Researcher: The target is an antirestriction protein from Alcaligenaceae: MIHDLQIHVTEITDEQRFCFTSKLFGERAFLEGEIAVYQWMRQLCTTYNGGYWRFFSLSNGGYFMQPDVDDTLHLVWPLNWSDEVVSAQAAGIVATMFGLSQAMATFSDEVMIENYHKLREFLGQHPESRAMFRLID

The starting nanobody, numbered sequentially along its chain, is: EVQLVESGGGLVQAGGSLRLSCAASGSTVRSFLMRWYRQAPGKQRELVASILSIGFIYYVDSVKGRFTISRDNAENTLYLQMNSLKPEDTAVYYCWDLRLGSGIKYYWGQGTQVTVSS

Structure prediction before any mutation:
């Protein structure tokens, strides 16, 4: 019974986008957290040049954001020697987890720890899980 | 079950240095996020420094440039090098350790007293 508890992805659209960052980072950290995600995407991916981001919720209660691009992205993180070519979704999730990690260092709010853990659960079922775990480990 | 034991506290003159250690035992799951907190008499426990498994390091402004957090992954030990100590650094220092396995688990140490005399 592998994957009986599949985590499902739903895009957050329209007016529901306004509350996304506070749901992901909490009321204290949402500005710093969102900025951190974009900064990490730029640092991890040298070809990243900004643009529109799509917001998503997970059926386990987690959240992530991803750049609105169709191409694969080349992510490099020298501190753990990772060098991966991944989908926009995988790249976005990794950047979200880096942003959560950075915000958790400053803010003790449990919402970010819970969201990080829920994203990590989703990584376990993701087709690109090996690449993603190499990037965040 | 993880147990955290702090050591290295004591009495020191202003301008002096101390090195705190926090040894973790009892689990094979690696730490994700480790922190030092401190609690001065009559005050709330406050964050001092954090270190993540992927190498991010953060300090509160009041200790930046004076304190250095580090960890030894092989020994499962967290350190805090405290230089240029001030009387306002006087507090009980607590180690905190977050582990992500099948669930979220975090642990507190018992604390070690740091007293900085003027």
């Amino acid at each position: 019974m592998i994957h009986d508890l599949q985590i499902h992805v739903t895009e957050i659209t329209d007016e529901q986008r306004f509350c996304f960052t506070s749901k992901l980072f909490g009321e204290r950290a949402f500005l710093e957290g969102e900025i951190a995600v974009y900064q990490w995407m730029r640092q991890l991916c040298t070809t990243y040049n900004g643009g529109y981001w799509r917001f998503f919720s997970l059926s386990n209660g987690g959240y992530f954001m991803q750049p609105d691009v169709d191409d694969t992205l080349h992510l490099v993180w020298p501190l753990n020697w990772s060098d991966e070519v991944v989908s926009a979704q995988a790249a976005g999730i990794v950047a979200t987890m880096f942003g959560l990690s950075q915000a958790m260092a400053t803010f003790s709010d449990e919402v970010m720890i819970e969201n990080y853990h829920k994203l990590r659960e989703f990584l376990g079922q993701h087709p690109e899980s090996r690449a993603m775990f190499r990037l965040i480990d | 079950e993880v147990q955290l034991v702090e050591s290295g506290g004591g009495l020191v003159q202003a301008g002096g240095s101390l090195r705190l250690s926090c040894a973790a035992s009892g689990s094979t799951v690696r730490s994700f996020l480790m922190r030092w907190y401190r609690q001065a008499p009559g005050k709330q426990r406050e964050l001092v420094a954090s270190i993540l498994s992927i190498g991010f390091i953060y300090y509160v402004d009041s200790v930046k440039g004076r304190f250095t957090i580090s960890r030894d992954n092989a020994e499962n030990t967290l350190y805090l090098q405290m230089n240029s100590l001030k009387p306002e650094d006087t507090a009980v220092y607590y180690c905190w350790d977050l582990r992500l396995g099948s669930g979220i688990k975090y642990y507190w140490g018992q604390g070690t007293q740091v007293t900085v005399s003027s």

Modeller: All structures and binding effects here are computed, not measured, and may be mistaken.

Researcher: What happens with Phe32Leu/Phe56Pro/Ile104Leu, one mutation in each CDR?

Modeller: The mutant scores below the starting design, which stays the running best. Originally, the binder's Phe32 lies against target Met104 and Tyr116, Phe56 against target Trp40, Ser101 and Gln102, and Ile104 against target Ile113, Glu114 and His117. The mutant has no reliable pose. Losing two aromatic rings and constraining CDR2 with proline could both matter.

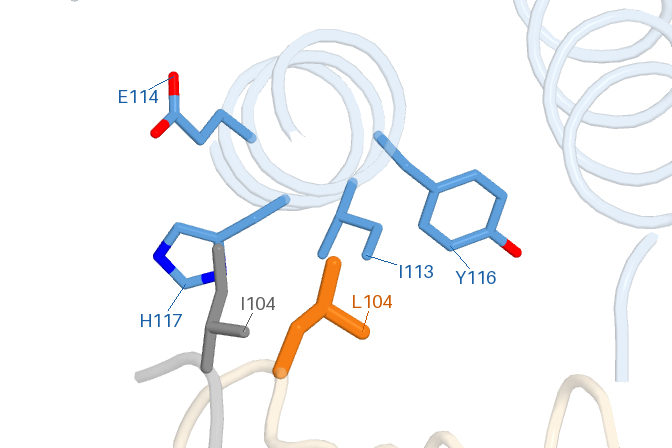
Ile104Leu near target Ile113, Glu114, Tyr116 and His117, with the old side chain gray, the new one orange and target residues blue. These views use one predicted model apiece and draw its polar contacts as dashes; the text follows the consensus of the predictions, so the two can differ.

Researcher: What about Tyr106Arg in CDR3?

Modeller: Predicted affinity rises sharply. The tyrosine only grazes target Glu110, whereas arginine forms salt bridges with target Glu110 and Glu114. A long, positively charged side chain appears to suit these neighbouring acids, and this mutation acts alone, so it earns the credit. The mutant becomes the running best.

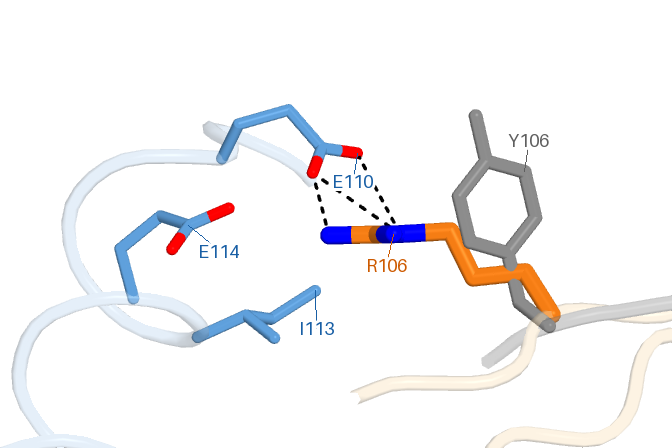
Tyr106Arg with target Glu110, Ile113 and Glu114.

Researcher: And adding Leu52Val/Ser102Gly?

Modeller: The modelled interface improves greatly, and both mutations are carried forward. In CDR2, Leu52 touches target Ser101 and Ala105, while valine keeps only Ser101. In CDR3, glycine gives up the serine's faint contact with target His117. The binder's Phe32 now reaches target Ser101, and its Phe56 shifts from target Trp40 and Ser101 to Ala105. A smaller residue may sit better against the helix, or glycine may relax CDR3; the contacts don't settle it.

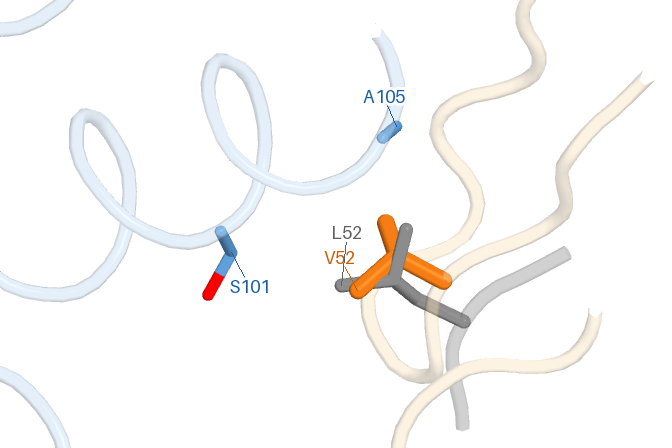
Leu52Val with target Ser101 and Ala105.

Researcher: How does Leu98Tyr/Gly103Ser, both in CDR3, compare?

Modeller: It scores far below the running best. Tyrosine meets target Ile113 as leucine does, and serine, like glycine, only brushes target His117. Elsewhere, the binder's Phe32 and Val52 lose target Ser101, and Phe56 returns to its earlier partners. Extra bulk in CDR3 may shift the whole binder.

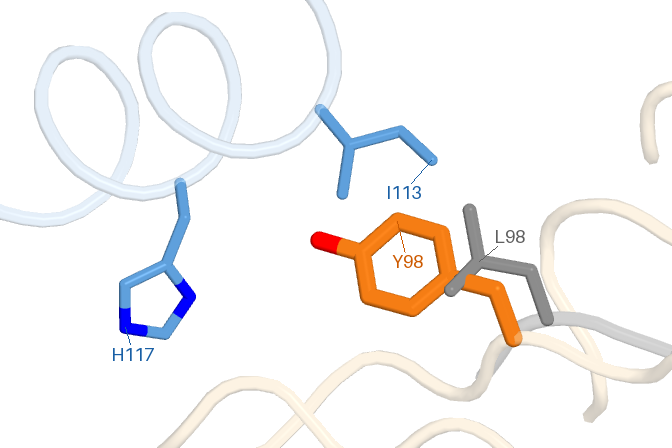
Leu98Tyr with target Ile113 and His117.

Researcher: What does Val52Asp/Ser53Asn do in CDR2?

Modeller: It is expected to reduce affinity greatly. In the running best, Val52 rests on target Ser101 and Ser53 skims target Ile136, but the mutant cannot be placed with confidence. Burying aspartate's charge against an uncharged stretch of helix is a plausible cost, though the pair doesn't separate it from the asparagine.

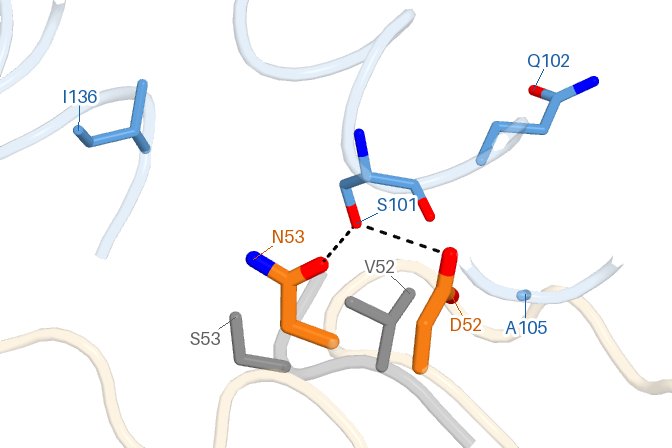
Val52Asp/Ser53Asn with target Ser101, Gln102, Ala105 and Ile136.

Researcher: And Val52Leu/Ser53Val/Ile57Thr in the same loop?

Modeller: Predicted affinity falls steeply. Leu52 still touches target Ser101, but the binder's Phe32 and Ile54 lose that residue. Val53 drops the serine's light contact with target Ile136, and position 57 makes no lasting contact either way. The longer leucine may push its neighbours off the helix.

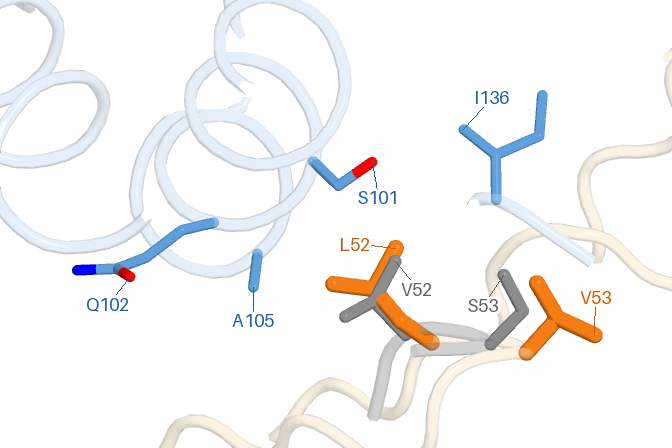
Val52Leu/Ser53Val with target Ser101, Gln102, Ala105 and Ile136.

Researcher: How does Val52Leu/Arg106Thr fare?

Modeller: This is expected to be a much weaker binder. In the running best, Val52 contacts target Ser101 and Arg106 holds a salt bridge to target Glu110. No dependable pose emerges for the mutant, but threonine is short and neutral, so it cannot replace that charge pairing.

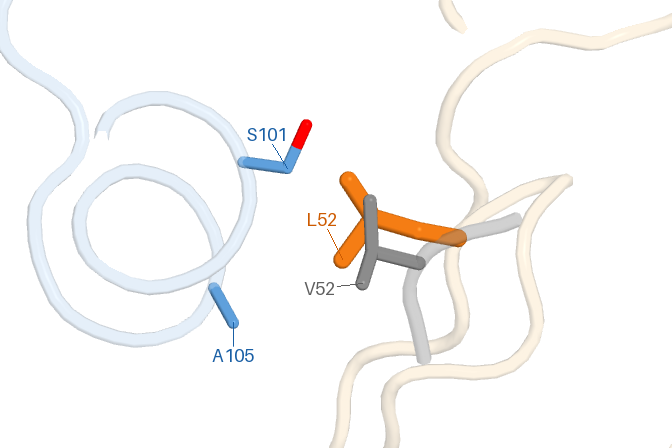
Val52Leu with target Ser101 and Ala105.

Researcher: What about Phe32Trp/Ile54Ala/Arg106Leu?

Modeller: The modelled interface deteriorates badly, leaving the pose uncertain. Before mutation, the binder's Phe32 fits against target Ser101, Met104 and Tyr116, and Ile54 against target Phe98 and Ser101. Tryptophan may crowd the first site and alanine underfill the second, while leucine cannot form the salt bridge to target Glu110. Any of these could contribute.

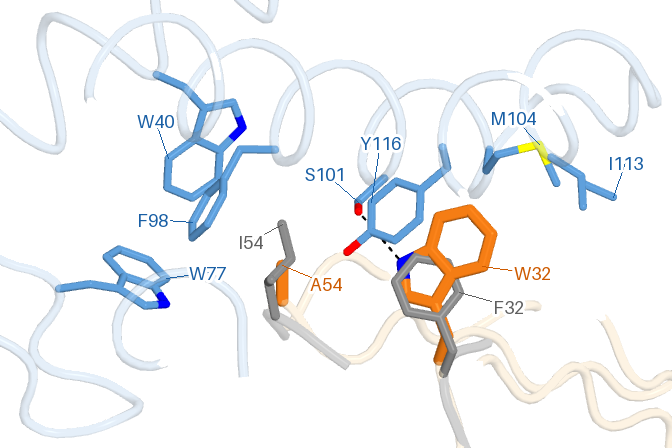
Phe32Trp/Ile54Ala with target Trp40, Trp77, Phe98, Ser101, Met104, Ile113 and Tyr116.

Researcher: What does Tyr58Trp in CDR2 do?

Modeller: Predicted affinity is essentially unchanged, so the running best stays. Both rings lie on target Ala105 and Thr106. The backbone of the binder's Ile54 gains a hydrogen bond to target Trp77, without evident benefit. Position 58 seems to have room for a larger ring but little use for it.

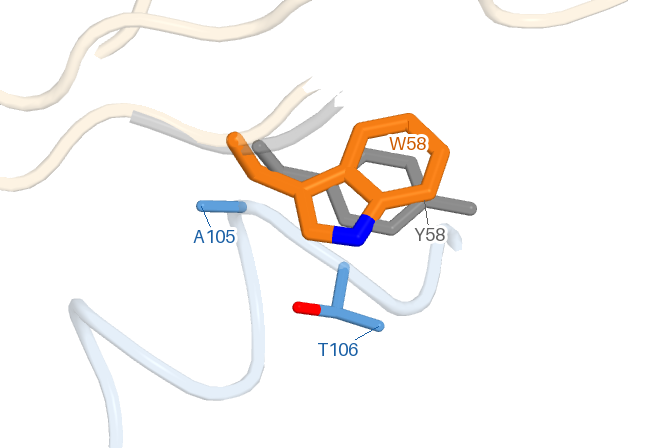
Tyr58Trp with target Ala105 and Thr106.

Researcher: And Phe32Leu/Phe56Ser/Tyr58Leu?

Modeller: That mutant scores far below the running best. Leu32 keeps target Met104 and Tyr116 but loses Ser101, Ser56 keeps target Gln102 but loses Ala105, and Leu58 retains the tyrosine's partners. The binder's Arg35 also loses its hydrogen bond to the backbone of target Phe107 and its contact with Ser108. Although the binder's Leu100 gains target His117, removing three rings probably leaves the interface less well filled.

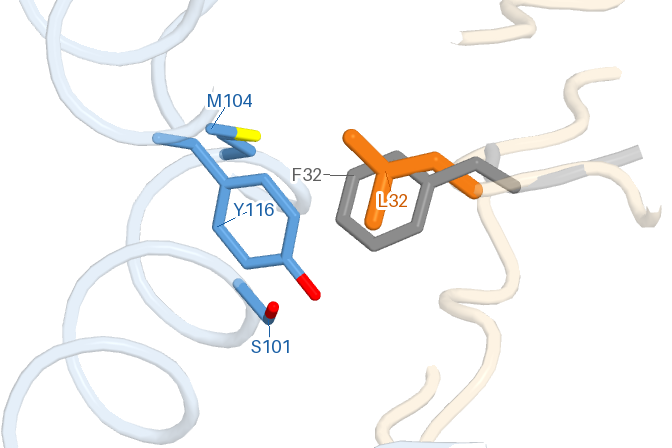
Phe32Leu with target Ser101, Met104 and Tyr116.

Researcher: How about Phe56Leu/Leu98Phe?

Modeller: Predicted affinity falls a long way. Leu56 keeps target Gln102 and trades Ala105 for Trp40, while the new Phe98 meets target Ile113 just as leucine does. The binder's Phe32 and Val52 both lose target Ser101. That also happens in the mutant with Tyr98, suggesting that a ring at binder position 98 disturbs the fit.

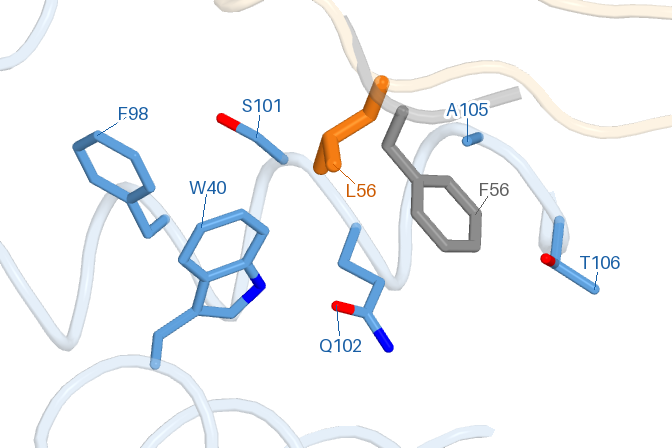
Phe56Leu with target Trp40, Phe98, Ser101, Gln102, Ala105 and Thr106.

Researcher: What comes of Ser31Ala/Val52Leu/Lys105Ser?

Modeller: The modelled interface deteriorates markedly. Binder positions 31 in CDR1 and 105 in CDR3 have no stable target contact before or after. Leu52 regains target Ala105, Phe56 moves back to target Trp40 and Ser101, and Arg30 gains a salt bridge to target Asp137. However, the binder's Phe32 loses target Ser101 and its Leu33 loses target Met104. Leucine may be restoring the earlier fit, and removing lysine's charge could also matter on this acidic target.

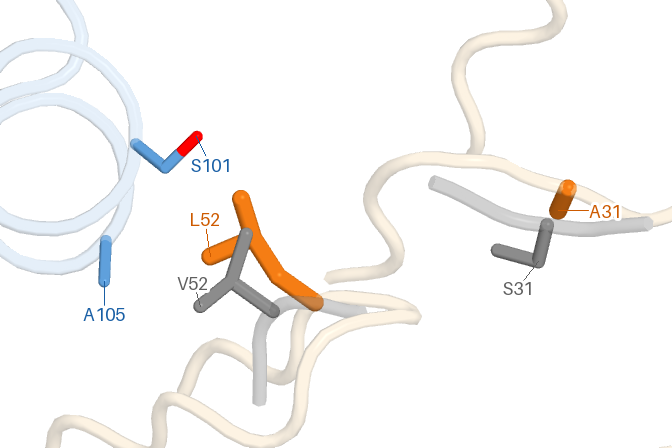
Val52Leu/Ser31Ala with target Ser101 and Ala105.

Researcher: And Ser31Ala/Val52Leu/Arg106Ser?

Modeller: It is expected to be a far weaker binder, and its placement is unreliable. Ser31 has no steady contact to lose, but the other mutations alter the residue on target Ser101 and remove the charge facing target Glu110. Each mutant that replaces Arg106 lacks a trustworthy pose, although each carries other mutations too.

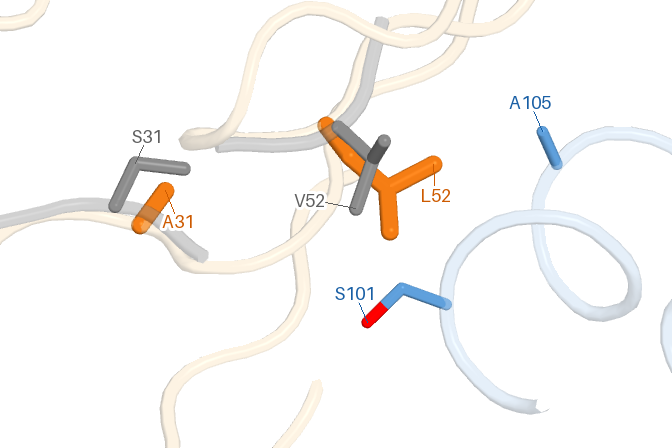
Val52Leu/Ser31Ala beside target Ser101 and Ala105.

Researcher: What about Leu98Phe/Gly101Ala/Ile104Thr, all in CDR3?

Modeller: They are expected to reduce affinity substantially. The binder's Phe98 stays on target Ile113, Ala101 loses glycine's slight touch on target Arg120, and Thr104 keeps target Ile113 and His117 but loses Glu114. Once more, the binder's Phe32 leaves target Ser101. The ring may again shift the fit, and threonine offers less hydrophobic surface than isoleucine.

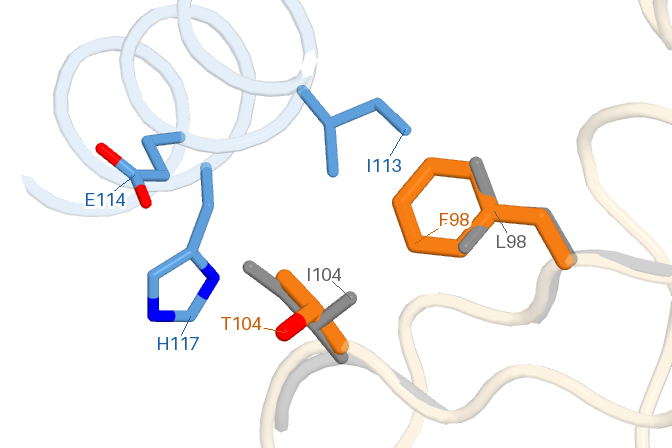
Ile104Thr/Leu98Phe with target Ile113, Glu114 and His117.

Researcher: How does Ser50Phe/Tyr58Phe in CDR2 turn out?

Modeller: Predicted affinity drops sharply, and no convincing pose is found. In the running best, Ser50 sits against target Ala105 and hydrogen-bonds to its backbone, while Tyr58 covers target Ala105 and Thr106. Phenylalanine at 50 cannot make that bond and probably lacks room, making it a likelier cause than the hydroxyl lost at 58.

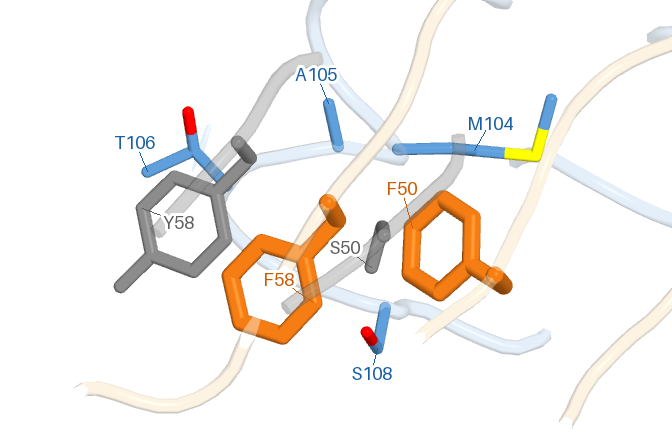
Ser50Phe/Tyr58Phe with target Met104, Ala105, Thr106 and Ser108.

Researcher: And Ser53Asn/Phe56Met/Tyr58Asn, in the same loop?

Modeller: The mutant scores above the running best and replaces it. Asn53 turns a marginal contact into a hydrogen bond with the backbone of target Ile136. Where Phe56 touches target Gln102 and Ala105, methionine lies against Trp40, Phe98, Ser101 and Gln102, perhaps because its flexible chain follows that partly aromatic surface. Asn58 keeps target Ala105 and Thr106. The binder's Ile54 gains target Ile136 and a backbone hydrogen bond to target Trp77, though Phe32 loses target Ser101. The credit belongs to the set.

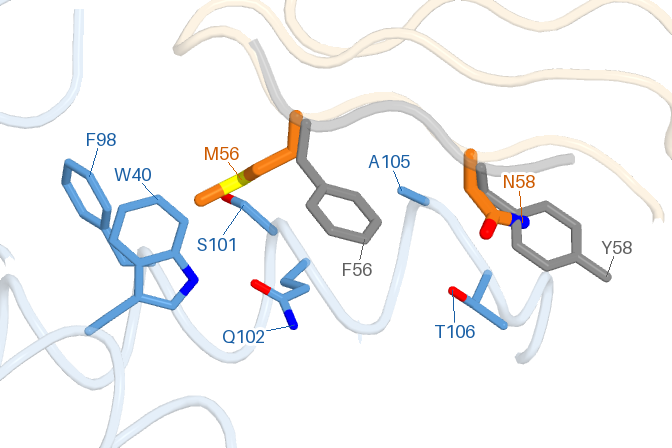
Phe56Met/Tyr58Asn with target Trp40, Phe98, Ser101, Gln102, Ala105 and Thr106.

Researcher: What does Arg35Tyr/Asn58Tyr/Gly103Asp do?

Modeller: The modelled interface deteriorates greatly. Arg35 in CDR1 hydrogen-bonds to the backbones of target Met104 and Phe107 and touches Ser108, whereas tyrosine merely rests on target Ala105. Tyr58 only grazes target Thr106, and Asp103, like glycine, hardly meets target His117. Elsewhere, the binder's Val52, Asn53 and Leu100 lose target Ser101, Ile136 and Arg120, respectively. Arginine's hydrogen bonds probably help anchor the pose.

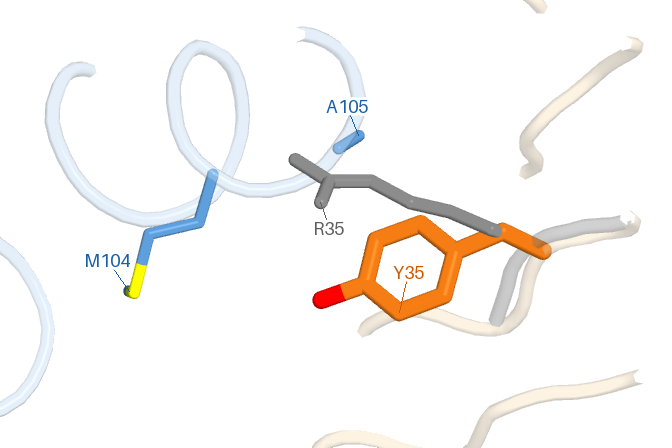
Arg35Tyr with target Met104 and Ala105, the old binder laid onto the new pose.

Researcher: How about Ser50Met/Val52Lys/Asn58Ile?

Modeller: It is expected to be a much weaker binder, with no well-defined pose. These binder positions normally face target Ser101, Ala105 and Thr106. Methionine cannot make Ser50's hydrogen bond, and lysine brings length and charge to Val52's site, so crowding against the helix is plausible.

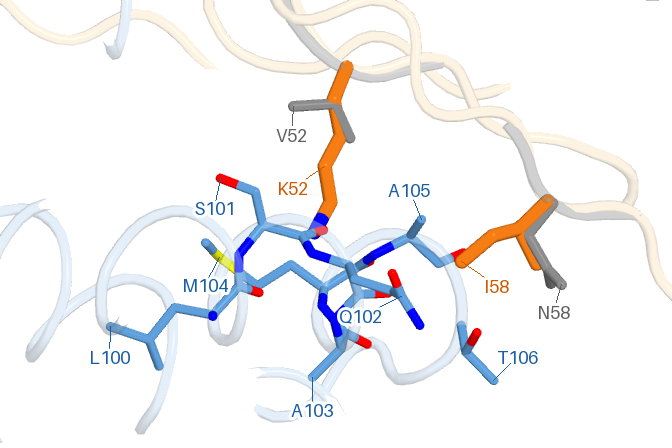
Val52Lys/Asn58Ile with target residues Leu100 through Thr106, the mutant laid onto the earlier design's pose.

Researcher: Which design is best overall?

Modeller: The one carrying Leu52Val/Ser53Asn/Phe56Met/Tyr58Asn/Ser102Gly/Tyr106Arg. It scores far above the start, and its interface is predicted with confidence: EVQLVESGGGLVQAGGSLRLSCAASGSTVRSFLMRWYRQAPGKQRELVASIVNIGMINYVDSVKGRFTISRDNAENTLYLQMNSLKPEDTAVYYCWDLRLGGGIKRYWGQGTQVTVSS

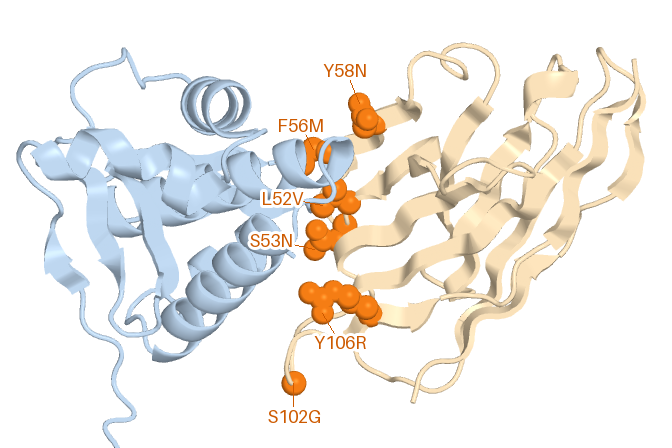
The whole final complex, target pale blue and binder pale orange, with side chains that differ from the start as orange spheres.

Researcher: What does this target want from a binder?

Modeller: The predictions most clearly favor arginine at binder position 106, facing target Glu110. Beside it, they favor hydrophobic cover for the helix bearing target Ile113, Tyr116, His117 and Arg120, supplied by the binder's Phe32, Trp96, Leu98, Leu100 and Ile104.

Around target Ser101 to Phe107, they favor backbone hydrogen bonds from the binder's Arg35 and small Ser50, with compact Val52 alongside. The binder's Ile54 and flexible Met56 cover the patch around target Trp40 and Phe98, and Asn53 bonds to the backbone of target Ile136. Position 58 accepts either a ring or asparagine, depending on its neighbours.

They disfavor bulk at binder position 50, longer or charged residues at 52, rings at 98 and losing either Arg35 or Arg106, though those lessons come from combined mutations. Extra contacts alone do not reliably raise predicted affinity.